# A helical minibinder against YlxR

A glutamate flanked by isoleucines on one helix distinguishes this site on a YlxR family protein from Eubacteriales. Beside it lie a short strand and a loop, and an 86-residue minibinder spans these features with its second and third helices. All structures and outcomes here come from a structural model and are plausible but untested predictions.

Target sequence: MTLRQVPQRTCVGCRGTFPQKQLLRIAAKGPGGVSLDLTQKMPGRGAYLCYSEECLEKAKKRQSLQRALRCPLPEIIWIEIDQAVKSAHKREE

Starting binder: QPSFAEVKKRAIRKARNALREKKFKDPYEAKQYLYNLIRNEFSRLLERGDLTDRERRELLDYLAEAFRYVYRLFQRMMRRERRRRQ

A model of the two together, with the target as the first chain:
């Protein structure tokens, strides 16, 4: 088995560990530089979230993304995250 | 200071031009670019203090639809990529 060759990351919502490609990455490149990282290659501090509305709600309630990224998230980024999660409901391999 | 209608029209035009003119190496890069473009065009408008609650709600609904549209383009590009590999 080659599972150890696939990077693993922890969802800030459910705290589960998953292959990085299965998680939404949010990256911060300093103050005001928050962005969704759909390529998984953007520089900066990253936080990871399941493509799950349940995990998004947990992260919102606990402010887990803000703590992991060490900065506030602008409202438009929350809209991006929400749409990414809802759209990925139908995500396929 | 641009109006809501001007920002919306400009964002749509830029997204359409990007799809026509840019070659994207992979669907994730394309999706990232289009999301960034929409975010950049609307961020200043969302931070304005002069929007009514109704105008803000309409803007947020439009943004959700615009991001959903980008996702549908991404899905079409993913299907092409899978077929090309077969």
């Amino acid at each position: 088995m080659t599972l150890r060759q696939v990077p693993q990351r922890t969802c800030v919502g459910c705290r589960g560990t998953f292959p990085q490609k299965q998680l939404l990455r949010i990256a911060a490149k300093g103050p005001g530089g928050v962005s969704l990282d759909l390529t998984q290659k953007m520089p900066g501090r990253g936080a990871y979230l399941c493509y799950s509305e349940e995990c998004l709600e947990k992260a919102k309630k606990r402010q887990s993304l803000q703590r992991a990224l060490r900065c506030p998230l602008p409202e438009i980024i929350w809209i991006e995250i929400d749409q990414a999660v809802k759209s990925a409901h139908k995500r396929e391999e | 200071q641009p109006s809501f209608a001007e920002v919306k029209k400009r964002a749509i035009r830029k997204a359409r031009n990007a799809l026509r003119e840019k070659k994207f190496k992979d669907p994730y890069e394309a999706k990232q670019y289009l999301y960034n473009l929409i975010r950049n065009e609307f961020s200043r408008l969302l931070e304005r203090g002069d929007l009514t609650d109704r105008e803000r709600r309409e803007l947020l609904d439009y943004l959700a639809e615009a991001f959903r549209y980008v996702y549908r383009l991404f899905q079409r590009m993913m299907r092409r990529e899978r077929r090309r590999r077969q």

Each variant is built on, and compared with, the working design, meaning the best one so far. Mutations always refer to the binder.

## The face of the target helix

The first variant, Y71E, replaces a helix 3 tyrosine that only grazes the target's Ser87 and Lys90. It is predicted to strengthen binding and becomes the working design. Glu71 rests against Ser87, and binder Gln75 now meets target Arg91, although binder Arg39 loses its packing against target Glu80. A negative charge may suit the neighborhood of Lys90 and Arg91, but no salt bridge to either appears.

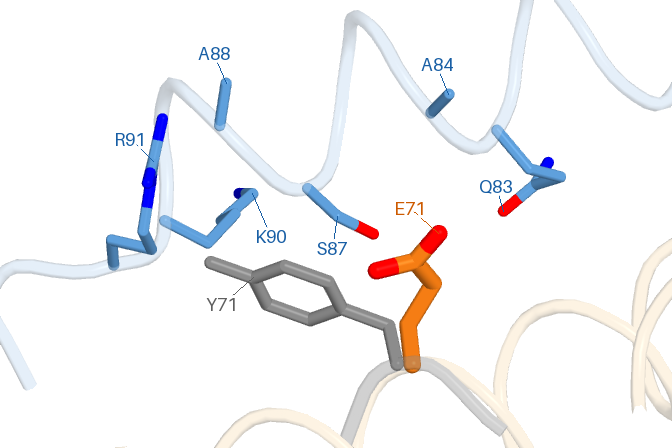
Y71E near target Ser87, Lys90 and Arg91, with the old side chain in gray, the new one in orange and target residues in blue. The close-ups each come from a single predicted structure, whose polar contacts are dashed; only those that persist from model to model count as bonds in the text.

R39M alters the helix 2 arginine that lies against target Ile76 and forms a salt bridge with Glu80. This variant is far less likely to bind, by the model, and has no reliable placement on the target. Methionine offers a long nonpolar chain but no charge, which suggests that packing alone is insufficient here.

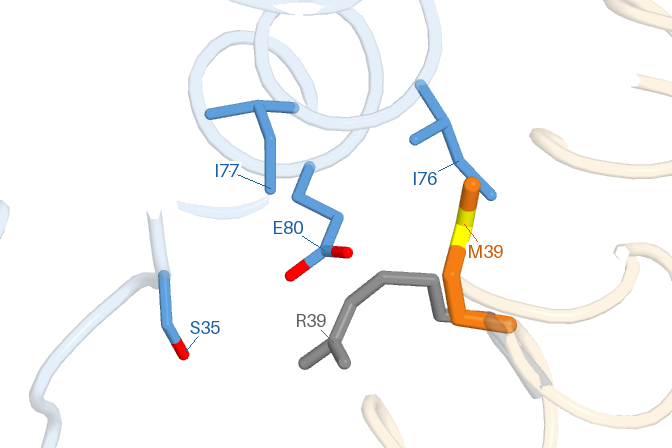
R39M, overlaid on the earlier pose, with target Ser35, Ile76 and Glu80.

The next variant combines R39W with L46Y, which changes a second binder residue in contact with target Ile76. Binding is predicted to weaken greatly, and the model finds no convincing complex. The charge partner of Glu80 is gone and two large rings must be accommodated, so either mutation could be responsible.

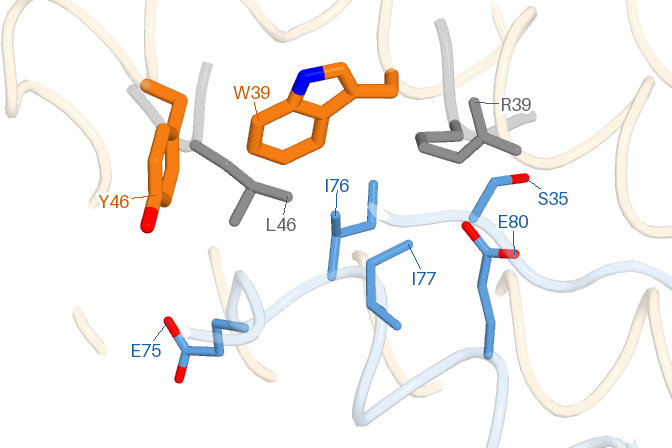
R39W and L46Y, overlaid on the earlier pose, with target Glu75, Ile76 and Glu80.

E71H exchanges the glutamate resting on target Ser87 for histidine. The model rates the variant much less likely to bind. His71 still touches Ser87, but binder Tyr35 parts from target Glu80, and binder Gln75 from Arg91. Touching the serine is apparently not enough, and glutamate's charge or flexibility may matter.

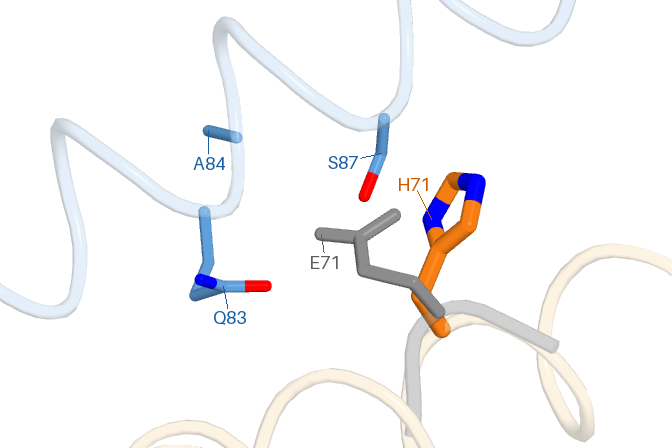
E71H beside target Gln83, Ala84 and Ser87.

In the following variant, E29A removes a salt bridge to target Lys41, while F67W enlarges a ring lying across target Ile79, Glu80 and Gln83. Together they are predicted to weaken binding sharply. Ala29 only brushes target Thr39, and Trp67 sits on Ala84 instead. Binder Arg39 regains its packing on Glu80, but Leu60, Leu63 and Glu71 each lose a contact. The larger ring may displace helix 3, though its effect cannot be separated from that of the lost salt bridge.

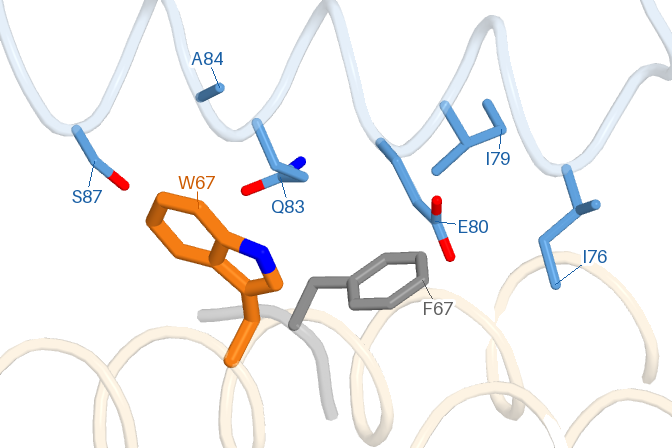
F67W among target Ile79, Glu80, Gln83 and Ala84.

## The strand, the loop and their surroundings

Binder Gln32 hydrogen-bonds to the backbone of target Leu36 and Leu38 and packs against Leu38 and Thr39. The Q32L mutation here is predicted to weaken binding greatly, leaving no well-defined pose. Leucine is similar in size but cannot hydrogen-bond through its side chain, so the exposed target backbone probably lacks a partner.

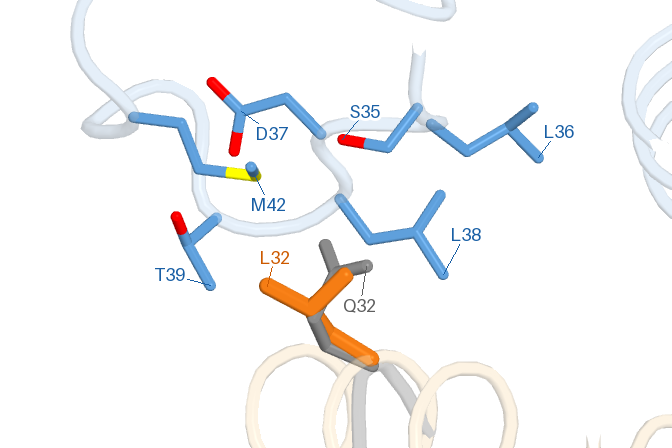
Q32L beside target Leu36, Leu38 and Thr39.

R39P returns to the arginine that contacts target Ile76 and Glu80. By the model, this variant is far less likely to bind. Pro39 scarcely reaches Glu80 and cannot form the salt bridge; proline may also distort helix 2.

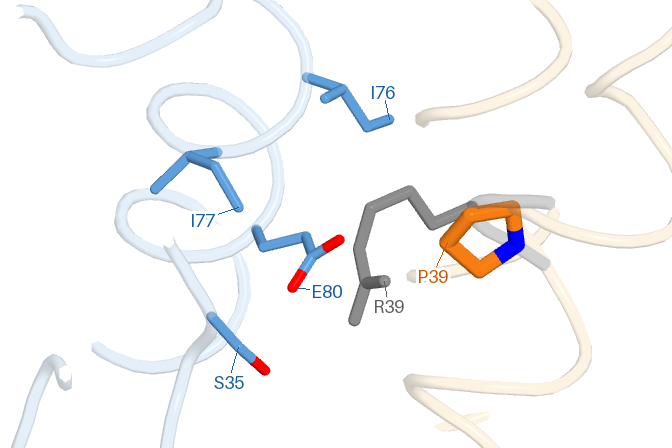
R39P with target Ser35, Ile76 and Glu80.

A15V changes a helix 1 alanine that has no persistent contact with the target. The mutation is predicted to strengthen binding and is carried forward. Val15 also stays clear of the target, yet binder Gln32 adds a hydrogen bond to the backbone of Thr39, and binder Arg39 now packs against and hydrogen-bonds to target Ser35. The larger side chain may adjust how the binder's helices sit together, but its own contacts do not explain the gain.

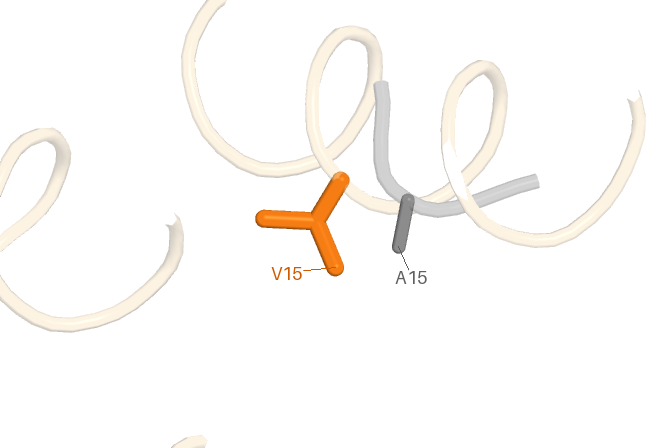
A15V, with the earlier binder overlaid on the new pose and no target residue near enough to show.

E71Y restores the original tyrosine in place of the glutamate on target Ser87. A large weakening of binding is predicted. Tyr71 keeps the Ser87 contact, while binder Arg39 loses its hydrogen bond to Ser35. As with histidine, a ring seems to suit this polar patch less well than a carboxylate.

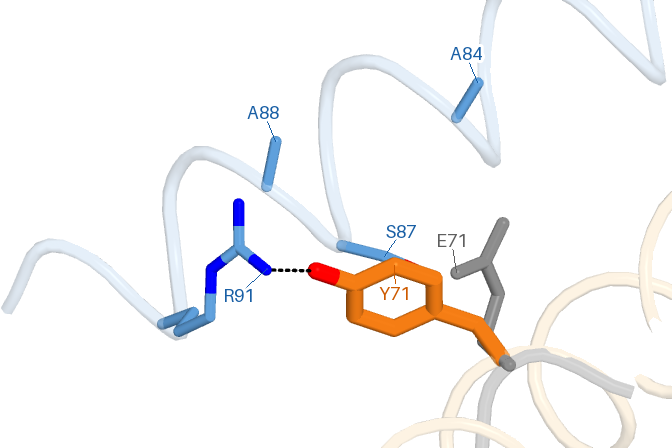
E71Y near target Ala84, Ser87 and Arg91.

Q32F replaces the glutamine now bonded to the backbone of target Leu36, Leu38 and Thr39. The variant is much less likely to bind, according to the model. Phe32 lies against Thr39 and Met42 with none of those hydrogen bonds, and the bond from binder Arg39 to Ser35 also disappears. New nonpolar contact does not appear to compensate.

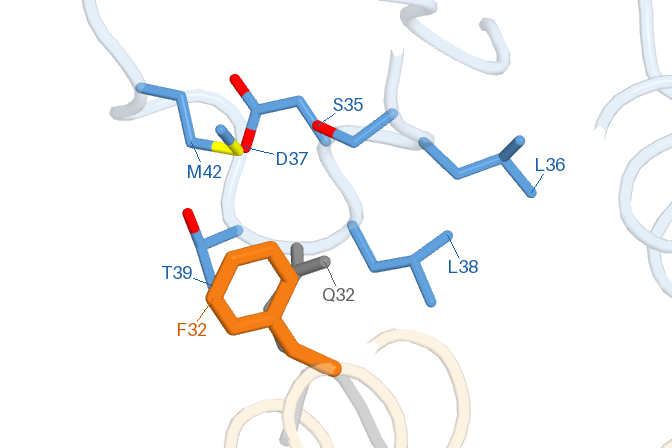
Q32F with target Leu36, Leu38, Thr39 and Met42.

## The isoleucine patch and the edges of the site

S43G and L63K are tested together. Binder Ser43 just reaches target Ile76, whereas Leu63 packs against both Ile76 and Ile79. The pair is predicted to weaken binding severely, and no dependable pose emerges. Lysine would bring a charge onto a hydrophobic patch and glycine could loosen helix 2, so the cause remains unassigned.

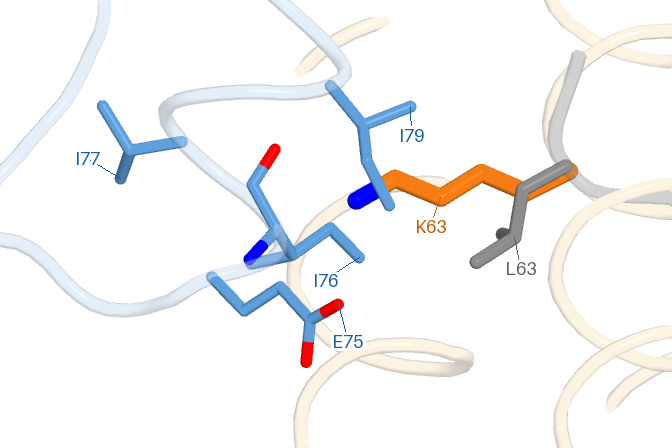
L63K, overlaid on the earlier pose, with target Ile76 and Ile79.

Another variant pairs P27S, at a helix 2 position without lasting target contact, with Q75E, at the glutamine touching target Arg91. It is more likely to bind, by the model, and both mutations enter the working design. Ser27 remains away from the target, and binder Glu75 only grazes Arg91. Binder Lys25 also comes close to target Lys41, a like-charge pairing. The contacts do not account for the improvement; attraction toward Arg91 or a change at the start of helix 2 might contribute.

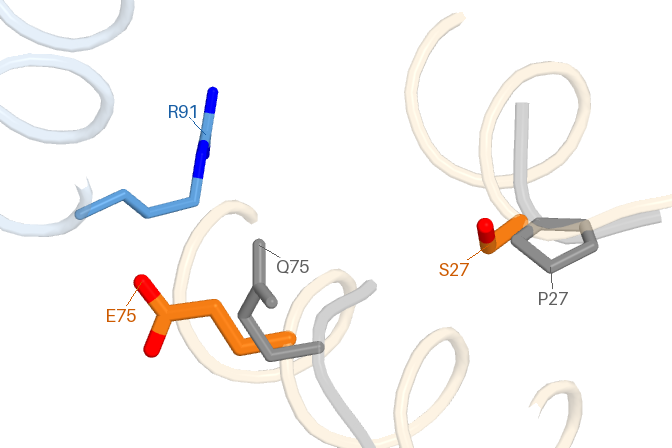
Q75E and P27S, with target Arg91.

Q32H changes the glutamine bonded to the target backbone, and the accompanying L46A shortens a leucine on target Ile76. Predicted binding weakens markedly. His32 packs along the loop and reaches Met42, but of the backbone bonds it keeps only the one to Leu38. Ala46 hardly touches target Glu75 and Ile76, and binder Arg39 loses its bond to Ser35. Both positions give up interactions, and either loss may matter.

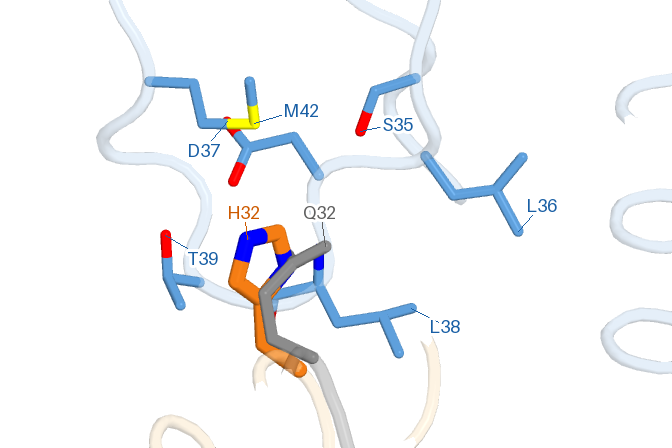
Q32H with target Leu36, Asp37, Leu38, Thr39 and Met42.

Binder Tyr35 spans target Leu36, Leu38 and Glu80, and binder Arg56 forms a salt bridge with target Glu75. The variant carrying Y35L and R56K is far less likely to bind, by the model. Leu35 makes only a glancing contact with Leu38, and Lys56 has no stable partner despite its charge. Binder Gln32 also loses packing on Thr39, and Arg39 its bond to Ser35. Reduced reach at either mutated position is a plausible cause.

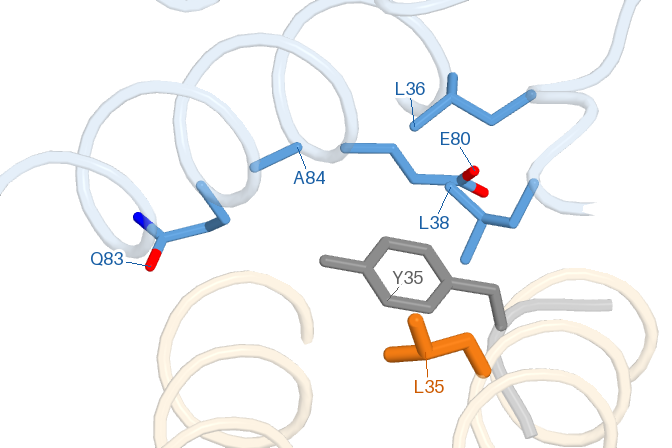
Y35L with target Leu36, Leu38 and Glu80.

R39A with R56M replaces both the arginine contacting target Ser35, Ile76, Ile77 and Glu80 and the one paired with target Glu75. Binding is predicted to be far weaker, with no credible arrangement of the complex. Neither salt bridge can form. The result agrees with the other substitutions of Arg39 but does not isolate Arg56.

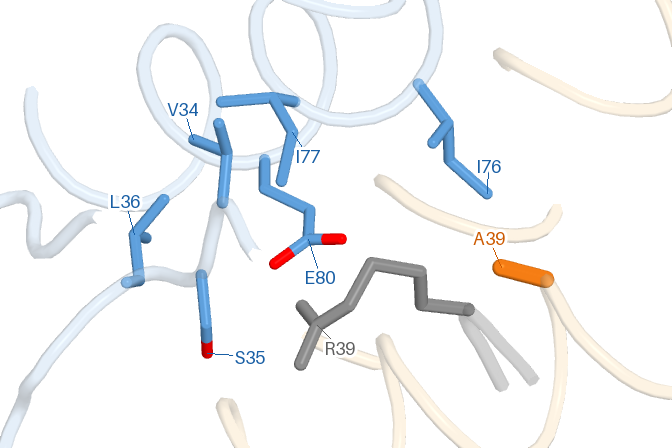
R39A, overlaid on the earlier pose, with target Ser35, Ile76, Ile77 and Glu80.

R68L alters a helix 3 arginine that lightly touches target Gln83. Predicted binding is essentially unchanged, and the mutation is not retained. Leu68 packs against Gln83, but this peripheral contact seems to add little.

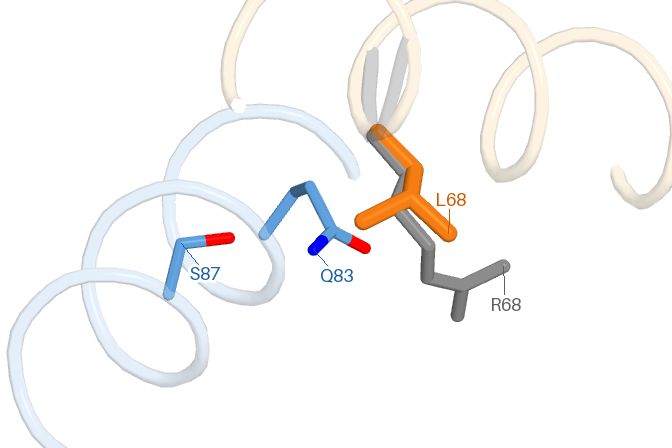
R68L beside target Gln83 and Ser87.

## The complete interface

The best design carries A15V, P27S, Y71E and Q75E. It is far more likely to bind than the starting design, by the model, and its interface is predicted with confidence.

Final binder: QPSFAEVKKRAIRKVRNALREKKFKDSYEAKQYLYNLIRNEFSRLLERGDLTDRERRELLDYLAEAFRYVERLFERMMRRERRRRQ

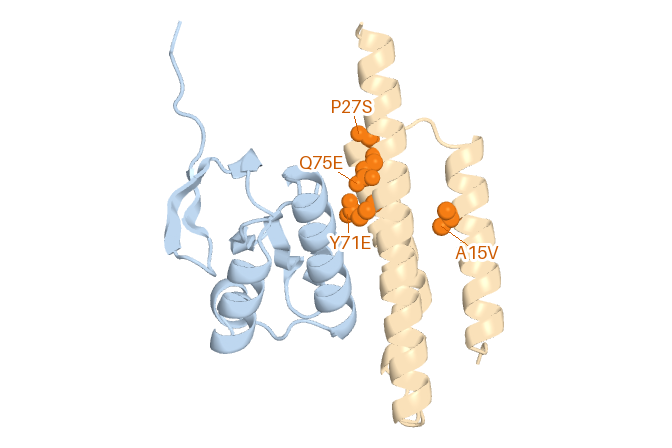
The final complex, with the target in pale blue, the binder in pale orange and side chains that differ from the start as orange spheres.

The predictions favor two polar anchors on binder helix 2. Gln32 supplies an amide to the backbone of target Leu36, Leu38 and Thr39. Arg39 supplies a long, positively charged side chain that pairs with Glu80, bonds to Ser35 and lies on Ile76 and Ile77. At binder position 71, facing Ser87, glutamate is preferred to tyrosine or histidine.

Around these, the modelled interface uses binder Leu46, Leu60, Leu63 and Phe67 to cover target Ile76 and Ile79, Tyr35 to cover Leu36 and Leu38, and Arg56 to pair with target Glu75. Their individual importance is less certain, because they were changed only in pairs or, for Leu60, not at all.

The predictions argue against nonpolar replacements at either anchor and against rings at position 71, and more tentatively against charge or extra bulk over the isoleucines. They favor keeping the central contacts intact while exploring the rim and positions outside the interface, where the computed gains arise.